# Reading a Nanobody Interface: Designs Against a DUF2958 Protein

## How the starting design sits

The target is a DUF2958 domain-containing protein from Verrucomicrobiaceae, and the binder is a nanobody, a single antibody domain that grips mainly through three loops, CDR1 to CDR3. Every structure and every outcome here is computed by a prediction model; none has been tested at the bench.

Target sequence: MPLIPEHLRRELVLNYRITDVAPHAEVATPDHRPEVRLFTPNANAVWLLTELNPDTNVAFGLGDLGVGSPELGYIDLDELEALAAVEGFEIEVDLEFDTMRRLSEWAERARVAGRIEDW

Starting binder sequence: QVQLQESGGGLVQAGGSLKLSCTASGLINNIIQMGWFRQIARKKREFVASITISDGGTNYLDSVKGRFIISRDDAKNTLYLQMNSLKPEDTAVYYCAALTYRLDGRLFSLKLYWGQGTQVTVSS

Structure prediction before any mutation:
């Protein structure tokens, strides 16, 4: 069972393709709104994802592993899906997540707070 | 790298108690969650209990709630499972597990480490 529902996955891939073509359009790298929030119900990890490379299954976004250091970066969804298959170390999608804020705004707020906080 | 060593298993009669210990060593500052799993012969490994390192939150398999208590001694880097009111169905090899993270450049990585297991046998 895929971790991310297809309609959300398509939004992430679209954002990736927009970012991928930005050099050809001579524009700055886009600052997307996160489309997907993943969390661990039994730990304090949260990811806010904006892009997904469909060829590698590697996503980009803001990650917070509950250790006081939220960071922008990449995460391999194949690794997350394998971990999510182990009962007790579950990873879930927040199906109610929706935001008007850009990833850079989320990252700055999280840097100041030391964690990803809800807005 | 995280190394996990379990102890405290053994033979006990139904209704008895055991306390399992799991000592973590190595890169332990990157552990975000720990837990206990058990495996009955020829079956897949079953979740028993977990504890979140950051806030101490716990979760339990329904069949062990009220009988098993997970806890952690941060100073000793040791995870415990107090097992009370043991039943023959609790007979299994018990494994300690630790969920770790690593940030390698800008790549987040999660890895699950396992101990060698300790046998618990509950006789009727």
């Amino acid at each position: 069972m895929p971790l991310i529902p297809e309609h959300l996955r398509r939004e992430l891939v679209l954002n990736y393709r927009i970012t991928d073509v930005a050099p050809h359009a001579e524009v700055a790298t886009p600052d997307h709104r996160p489309e997907v929030r993943l969390f661990t119900p039994n730990a304090n990890a949260v990811w806010l994802l904006t892009e997904l490379n469909p060829d590698t299954n590697v996503a980009f976004g803001l990650g917070d592993l509950g250790v006081g250091s939220p960071e922008l970066g990449y995460i391999d969804l194949d690794e997350l899906e394998a971990l999510a298959a182990v009962e007790g170390f579950e990873i879930e999608v927040d199906l109610e997540f929706d935001t008007m804020r850009r990833l850079s705004e989320w990252a700055e707020r999280a840097r100041v707070a030391g964690r990803i906080e809800d807005w | 790298q995280v190394q996990l060593q379990e102890s405290g298993g053994g033979l006990v009669q139904a209704g008895g108690s055991l306390k399992l210990s799991c000592t973590a060593s190595g890169l332990i500052n990157n552990i975000i969650q720990m837990g206990w799993f058990r495996q009955i012969a020829r079956k897949k490994r079953e979740f028993v209990a977990s504890i979140t390192i950051s806030d101490g939150g716990t979760n339990y398999l329904d069949s062990v709630k009220g009988r098993f208590i997970i806890s952690r001694d941060d100073a000793k880097n040791t995870l415990y499972l107090q097992m009370n009111s043991l039943k023959p169905e609790d007979t299994a090899v018990y494994y300690c597990a630790a969920l770790t993270y690593r940030l390698d450049g800008r790549l987040f990585s999660l890895k699950l480490y396992w101990g060698q297991g300790t046998q618990v046998t509950v006789s009727s």

Residues are numbered sequentially along each chain, not by an antibody scheme.

In the starting model, the binder's CDR3 lies along a target strand. Binder Arg106 and Phe108 pair backbone to backbone with target Tyr74, while Leu99, Leu110 and Leu112 cover a greasy patch that includes target Trp47, Leu83, Val86 and Phe89. CDR2 sits over a polar target loop, where Ser54 and Asp55 hydrogen-bond to Asn44 and Thr52 to the backbone of Asn42. CDR1 adds Gln33, which bonds to the backbone of target Asn42 and Gly88.

Each design below is compared with the running best, which at first is this starting design.

## The CDR2 loop and the CDR3 strand

The first design makes one change in CDR2, Gly57 to Ser. It is predicted to bind about as well as the start, so the start remains the running best. Gly57 has no steady contact with the target, and neither does Ser57. The small hydroxyl side chain is probably too short to reach a partner.

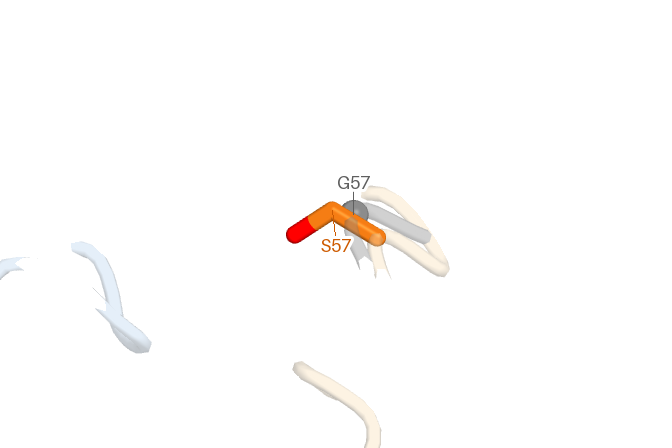
Close-up of Gly57 to Ser, old side chain in gray and new one in orange; target residues are blue in these views, but none is close enough to be drawn here. Each close-up shows one of several predicted models, with close polar atoms joined by dashes; the text follows the consensus of the predictions, so the two can differ.

The next design makes three changes in CDR3: Leu99 to Trp, Phe108 to Leu and Leu112 to Arg. It is predicted to bind far worse and is dropped. The starting residues all rest on the target, with Leu99 and Leu112 sharing Leu83 and Phe89. With the changes, the model no longer settles on a reliable placement. A charged Arg in a greasy patch is a plausible problem, but the changes came together and none can be singled out.

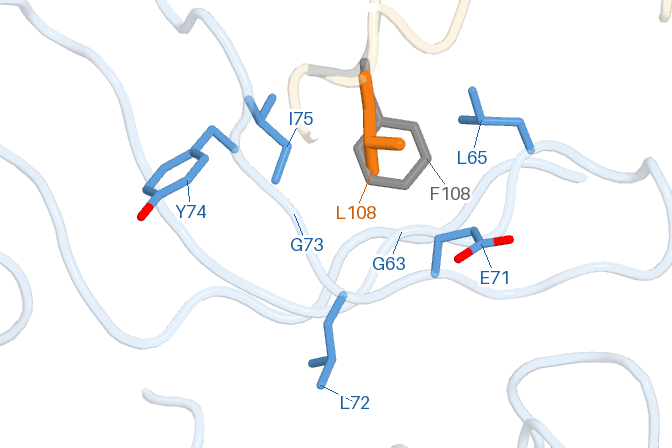
Close-up of Phe108 to Leu in the triple change, with target Gly63, Leu65, Glu71, Gly73, Tyr74 and Ile75 nearby.

Back in CDR2, Ser50 changes to Asn. The prediction is a tie, and the running best stays put. Ser50 only grazes target Asn42, whereas Asn50 hydrogen-bonds to the backbone of Gly88. Meanwhile binder Gln33 loses its contact with Ala43, which may offset the new bond.

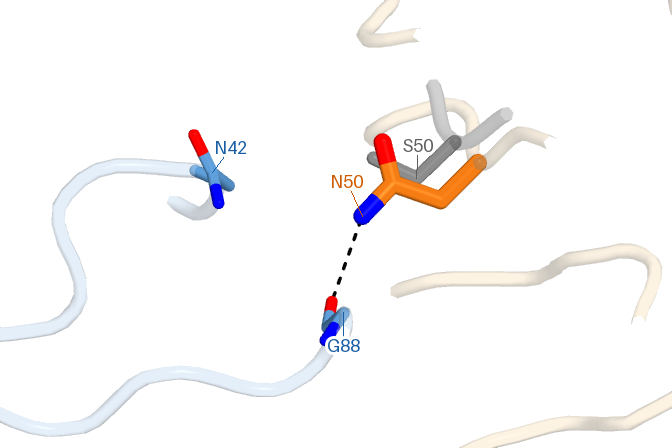
Close-up of Ser50 to Asn beside target Asn42 and Gly88.

Now Phe108 changes to Leu on its own. This design is predicted to bind better and becomes the running best, so Leu108 is carried forward. Phe108 touched Gly63, Leu65, Glu71, Gly73 and Ile75; Leu108 rests on Trp47, Leu65 and Ile75 and keeps the backbone pairing with Tyr74. The likely benefit is a smaller greasy side chain among mostly greasy neighbors. Elsewhere, Ser54 gains a hydrogen bond to the backbone of Gly66, though some contacts from Gln33, Tyr101 and Leu103 are lost.

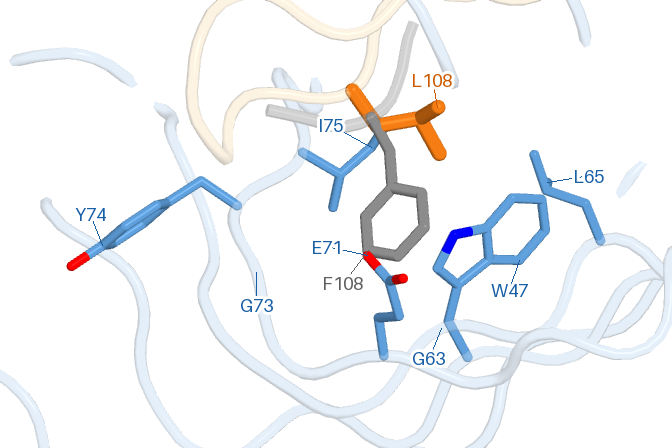
Close-up of Phe108 to Leu, with target Trp47, Leu65, Tyr74 and Ile75 among the residues drawn.

## CDR3 and its greasy neighbors

The next design combines Leu99 to Pro, Tyr101 to Leu and Leu107 to Phe. It is predicted to bind worse, and the running best is kept. Pro99 still meets Leu83 and Phe89, and Leu101 still meets Leu65. Phe107 stays on Tyr74 but trades Ile75 for Val58 and Asp76. Binder Arg102 even forms salt bridges with Asp76 and Glu79. Against that, Ser54 loses its bond to Gly66, Asn59 leaves Asn42 and Leu108 leaves Leu65. Those losses may outweigh the gains, though the blame cannot be assigned to one change.

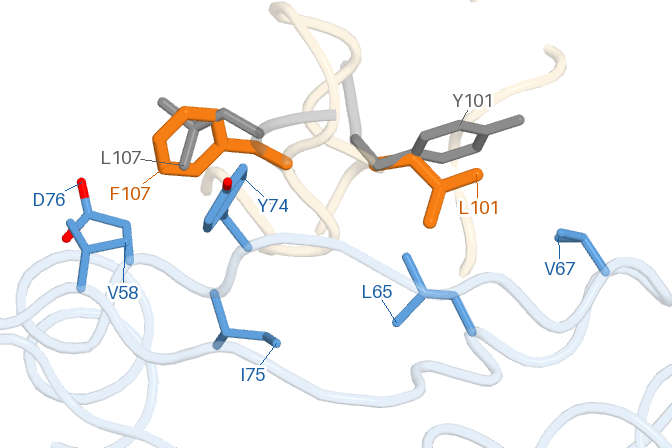
Close-up of Tyr101 to Leu and Leu107 to Phe, with target Val58, Leu65, Tyr74 and Asp76 among the residues drawn.

Leu112 to Phe is tried alone. The result is a predicted loss, and Leu112 stays. Leu112 rests on Val86 and Phe89; Phe112 touches both and adds Leu83. Contact alone therefore doesn't explain the loss, though the larger ring may be a tighter fit.

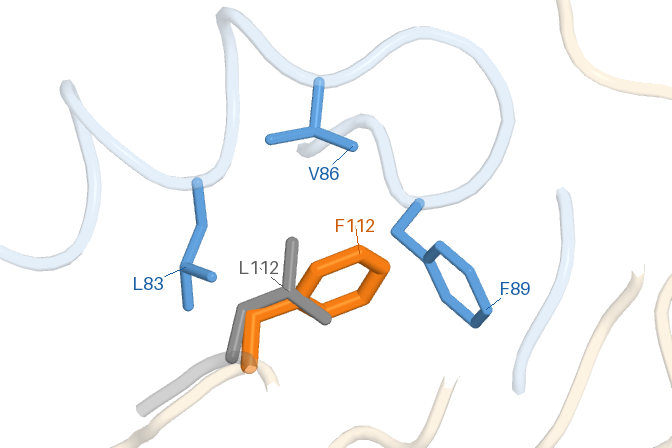
Close-up of Leu112 to Phe against target Leu83, Val86 and Phe89.

Another design changes Asp55 to Ser, Ala97 to Gln and Leu108 to Phe. It is predicted to bind worse, leaving the running best unchanged. Ser55 loses the hydrogen bond that Asp55 makes to target Asn44, while Gln97 gains contact with Phe89. Phe108 keeps its backbone pairing but gives up Trp47 and Leu65 for Gly63, Glu71 and Gly73. The lost bond and the bulkier ring could both contribute; this design cannot separate them.

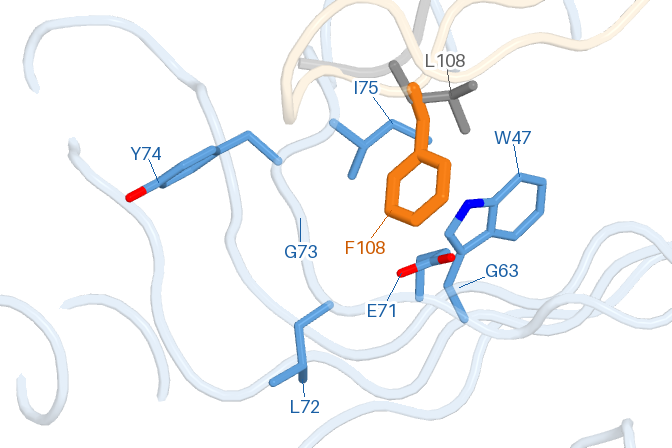
Close-up of Leu108 to Phe, with target Trp47, Gly63, Glu71, Gly73 and Ile75 among the residues drawn.

The next set is Gln33 to Gly, Leu108 to Ala and Leu112 to Val. The prediction is far worse, and none of it is kept. In the running best, Gln33 touches Phe89, Leu108 covers Trp47, Leu65 and Ile75, and Leu112 covers Val86 and Phe89. After the changes, the model gives no dependable placement. All three side chains shrink, so a general loss of contact surface is a reasonable guess.

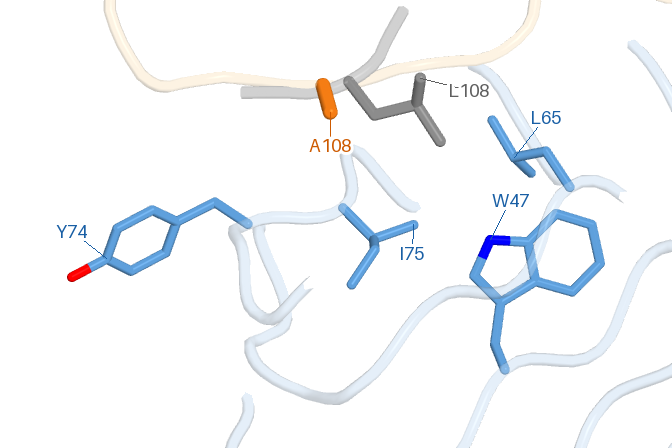
Close-up of Leu108 to Ala near target Trp47, Leu65, Tyr74 and Ile75.

## The later part of CDR3

This design pairs a CDR1 change, Gly35 to Asp, with Leu110 to Met and Leu112 to Pro. It is predicted to bind about equally well, so the running best holds. Asp35 gains contact with Phe89. Met110 keeps Trp47 and Leu83 and adds Leu65, while Pro112 keeps Phe89 but swaps Val86 for Leu83. Gln33 loses Phe89, so the contacts are largely reshuffled. The patch seems to accept these greasy replacements, at least in combination.

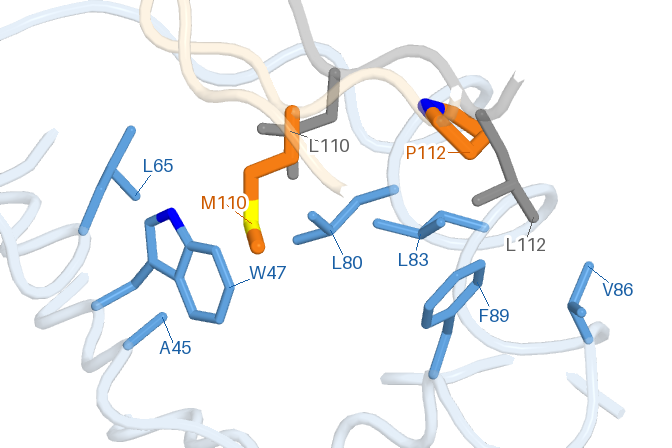
Close-up of Leu110 to Met and Leu112 to Pro, with target Trp47, Leu65, Leu83, Val86 and Phe89 among the residues drawn.

Leu110 to Tyr comes next, by itself. It is predicted to bind far worse, and Leu110 is retained. Leu110 rests on Trp47 and Leu83. Tyr110 keeps both, adds Leu65 and Leu80, hydrogen-bonds to Trp47 and gains a backbone hydrogen bond to Glu79. The contacts point the other way from the outcome. One possibility is that a large ring with a polar hydroxyl suits this greasy spot poorly.

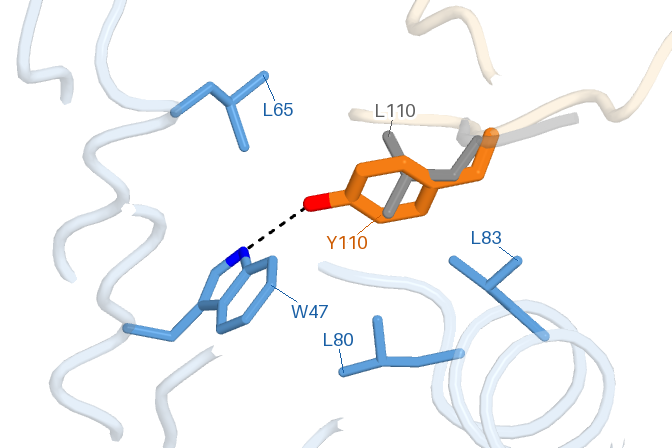
Close-up of Leu110 to Tyr, surrounded by target Trp47, Leu65, Leu80 and Leu83.

At the neighboring contact, Tyr101 changes to Met. This too is predicted to bind far worse, so Tyr101 remains. Tyr101 lies on Leu65; Met101 touches Leu65 and Trp47, and Gln33 gains a hydrogen bond to the backbone of Gly88. Again the contacts don't account for the drop, but the lost aromatic ring is a candidate.

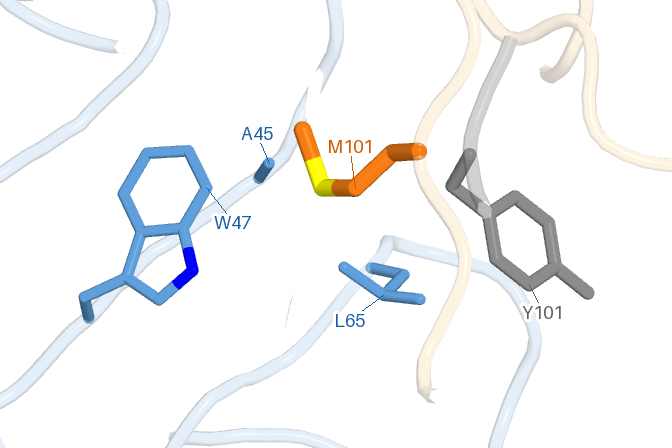
Close-up of Tyr101 to Met beside target Trp47 and Leu65.

## CDR2 over the polar loop

In CDR2, Asn59 changes to Gln. The predicted binding is about the same, and Asn59 stays. Both side chains rest on target Asn42, and both are uncharged amides, so the similar result is unsurprising. Gln33 also gains a bond to the backbone of Gly88, without a visible payoff.

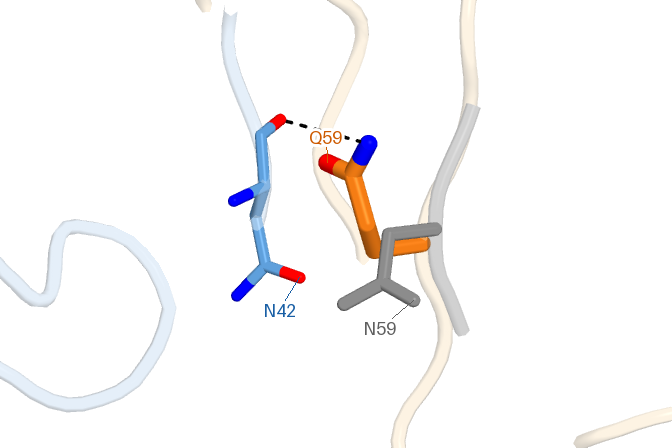
Close-up of Asn59 to Gln against target Asn42.

The next design joins Ser50 to Leu, Asn59 to His and Leu99 to Tyr. It is predicted to bind worse and is set aside. Leu50 gains Phe89, His59 still touches Asn42, and Tyr99 still covers Leu83 and Phe89. The losses appear elsewhere: Leu108 leaves Ile75 and Leu110 leaves Trp47. Weaker greasy contact in CDR3 may be the cost, but no single change can be held responsible.

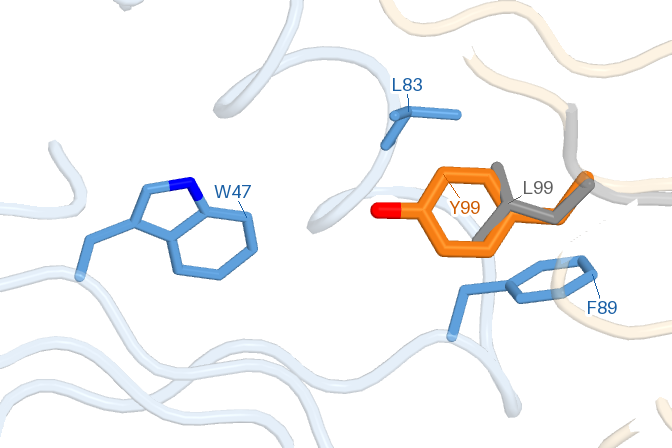
Close-up of Leu99 to Tyr near target Trp47, Leu83 and Phe89.

Ser50 to Asp is then tested alone. It brings a predicted loss, and Ser50 is kept. Both residues merely graze target Asn42, so the contacts offer no explanation. The clearest difference is a new negative charge that finds no partner.

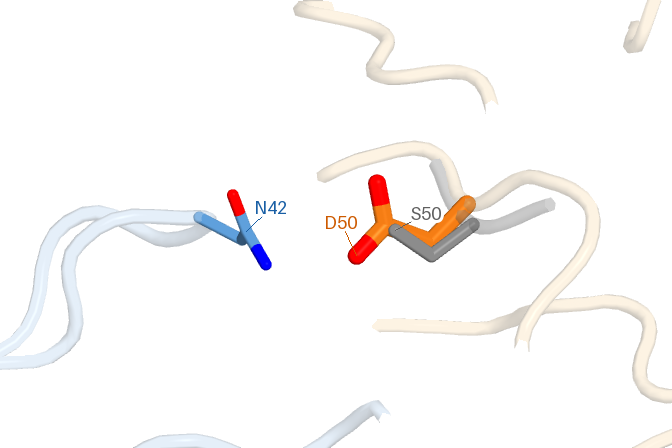
Close-up of Ser50 to Asp beside target Asn42.

Position 57 returns with Gly57 to Arg. It is predicted to bind better and becomes the running best, so Arg57 now joins Leu108. Where Gly57 had no steady contact, Arg57 hydrogen-bonds to the backbone of Pro41 and Ala43 and rests on Asn42. A long, polar side chain plausibly suits this loop because it can reach exposed backbone. Gln33 also gains its bond to the backbone of Gly88.

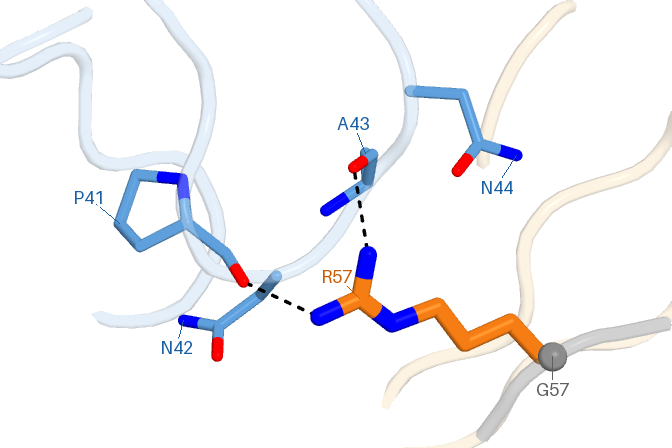
Close-up of Gly57 to Arg reaching target Pro41, Asn42, Ala43 and Asn44.

## CDR2 and the CDR3 strand together

The following design adds Thr52 to Val in CDR2, plus Leu107 to Tyr and Ser109 to Arg in CDR3. It is predicted to bind better, and all three changes are carried forward. Val52 settles on Ala43, where Thr52 made only glancing contact. Tyr107 keeps Tyr74 and adds Val58. Ser109 only brushed Glu79, while Arg109 forms salt bridges with Asp76 and Glu79. That pairing of opposite charges is an appealing explanation, but the gain belongs to the set. Ile32 and Tyr101 also reach Val67, while Gln33 loses its bond to Gly88.

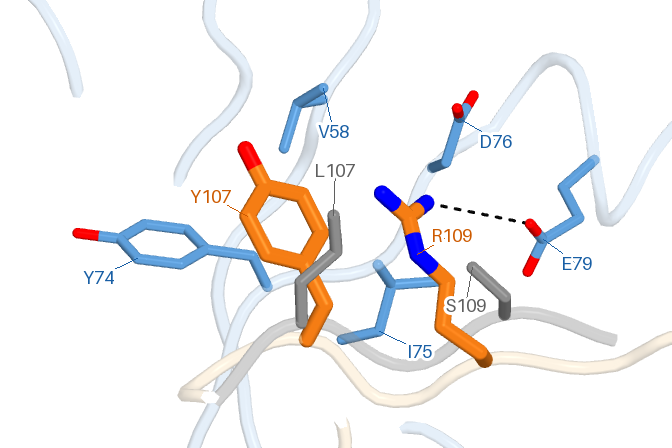
Close-up of Leu107 to Tyr and Ser109 to Arg, with target Val58, Tyr74, Asp76 and Glu79 among the residues drawn.

On that background come Asn59 to His, Tyr101 to Phe and Tyr107 to Leu. The design is predicted to bind about as well, so the running best is unchanged. His59 keeps Asn42. Phe101 keeps Leu65 but loses Val67, and Leu107 exchanges Val58 for Ile75. Phe101 preserves the aromatic ring, which may help explain why this set is tolerated.

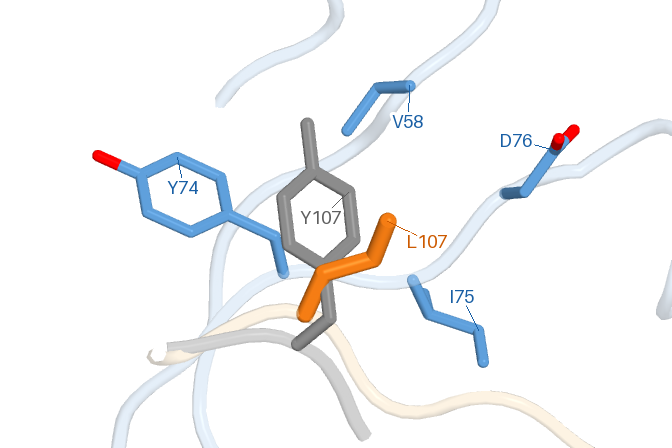
Close-up of Tyr107 to Leu near target Val58, Tyr74, Ile75 and Asp76.

## The final design

The overall best is the starting nanobody with Thr52 to Val, Gly57 to Arg, Leu107 to Tyr, Phe108 to Leu and Ser109 to Arg. It is predicted to bind far better than the start, with a confidently modelled interface.

Final binder sequence: QVQLQESGGGLVQAGGSLKLSCTASGLINNIIQMGWFRQIARKKREFVASIVISDGRTNYLDSVKGRFIISRDDAKNTLYLQMNSLKPEDTAVYYCAALTYRLDGRYLRLKLYWGQGTQVTVSS

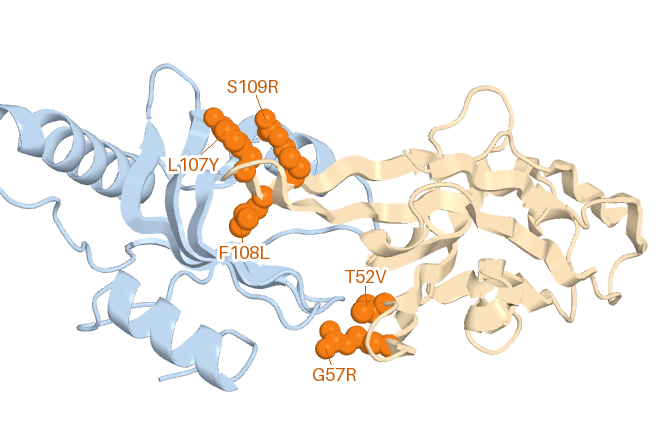
The whole final complex, target in pale blue and binder in pale orange, with the side chains that differ from the start shown as orange spheres.

## What this target wants from a binder

The predictions favor a CDR3 that pairs with the target strand at Tyr74 and presents medium-sized greasy side chains beside it. Leu108 is the clearest case: it beats Phe when changed alone, and the set containing Ala fares far worse. Leu is also the safest choice at 110 and 112, where Tyr and Phe, respectively, lose when tested singly. Met110 and Pro112 are tolerated together. Leu99 is best left alone, though its replacements were only tried in groups.

Position 101 appears to want an aromatic ring: Met alone is far worse, while Phe is tolerated within a set. Position 107 is less settled, since Tyr arrives in a winning group but Leu later ties in another.

Around the polar loop, the predictions favor a long, positively charged Arg57 reaching the backbone; Ser there changes nothing. Asn59 can vary modestly, and Asp55 is worth keeping for its bond to Asn44, though its loss was never tested alone. Position 50 tolerates Asn but not Asp. Near target Asp76 and Glu79, Arg109 is a sensible match of charge, with its own share of the gain unproven.

The main things to avoid are oversized rings in the greasy patch, unpartnered negative charge at position 50, and the assumption that more contacts mean better binding. Several designs here gain contacts and are still predicted to bind worse.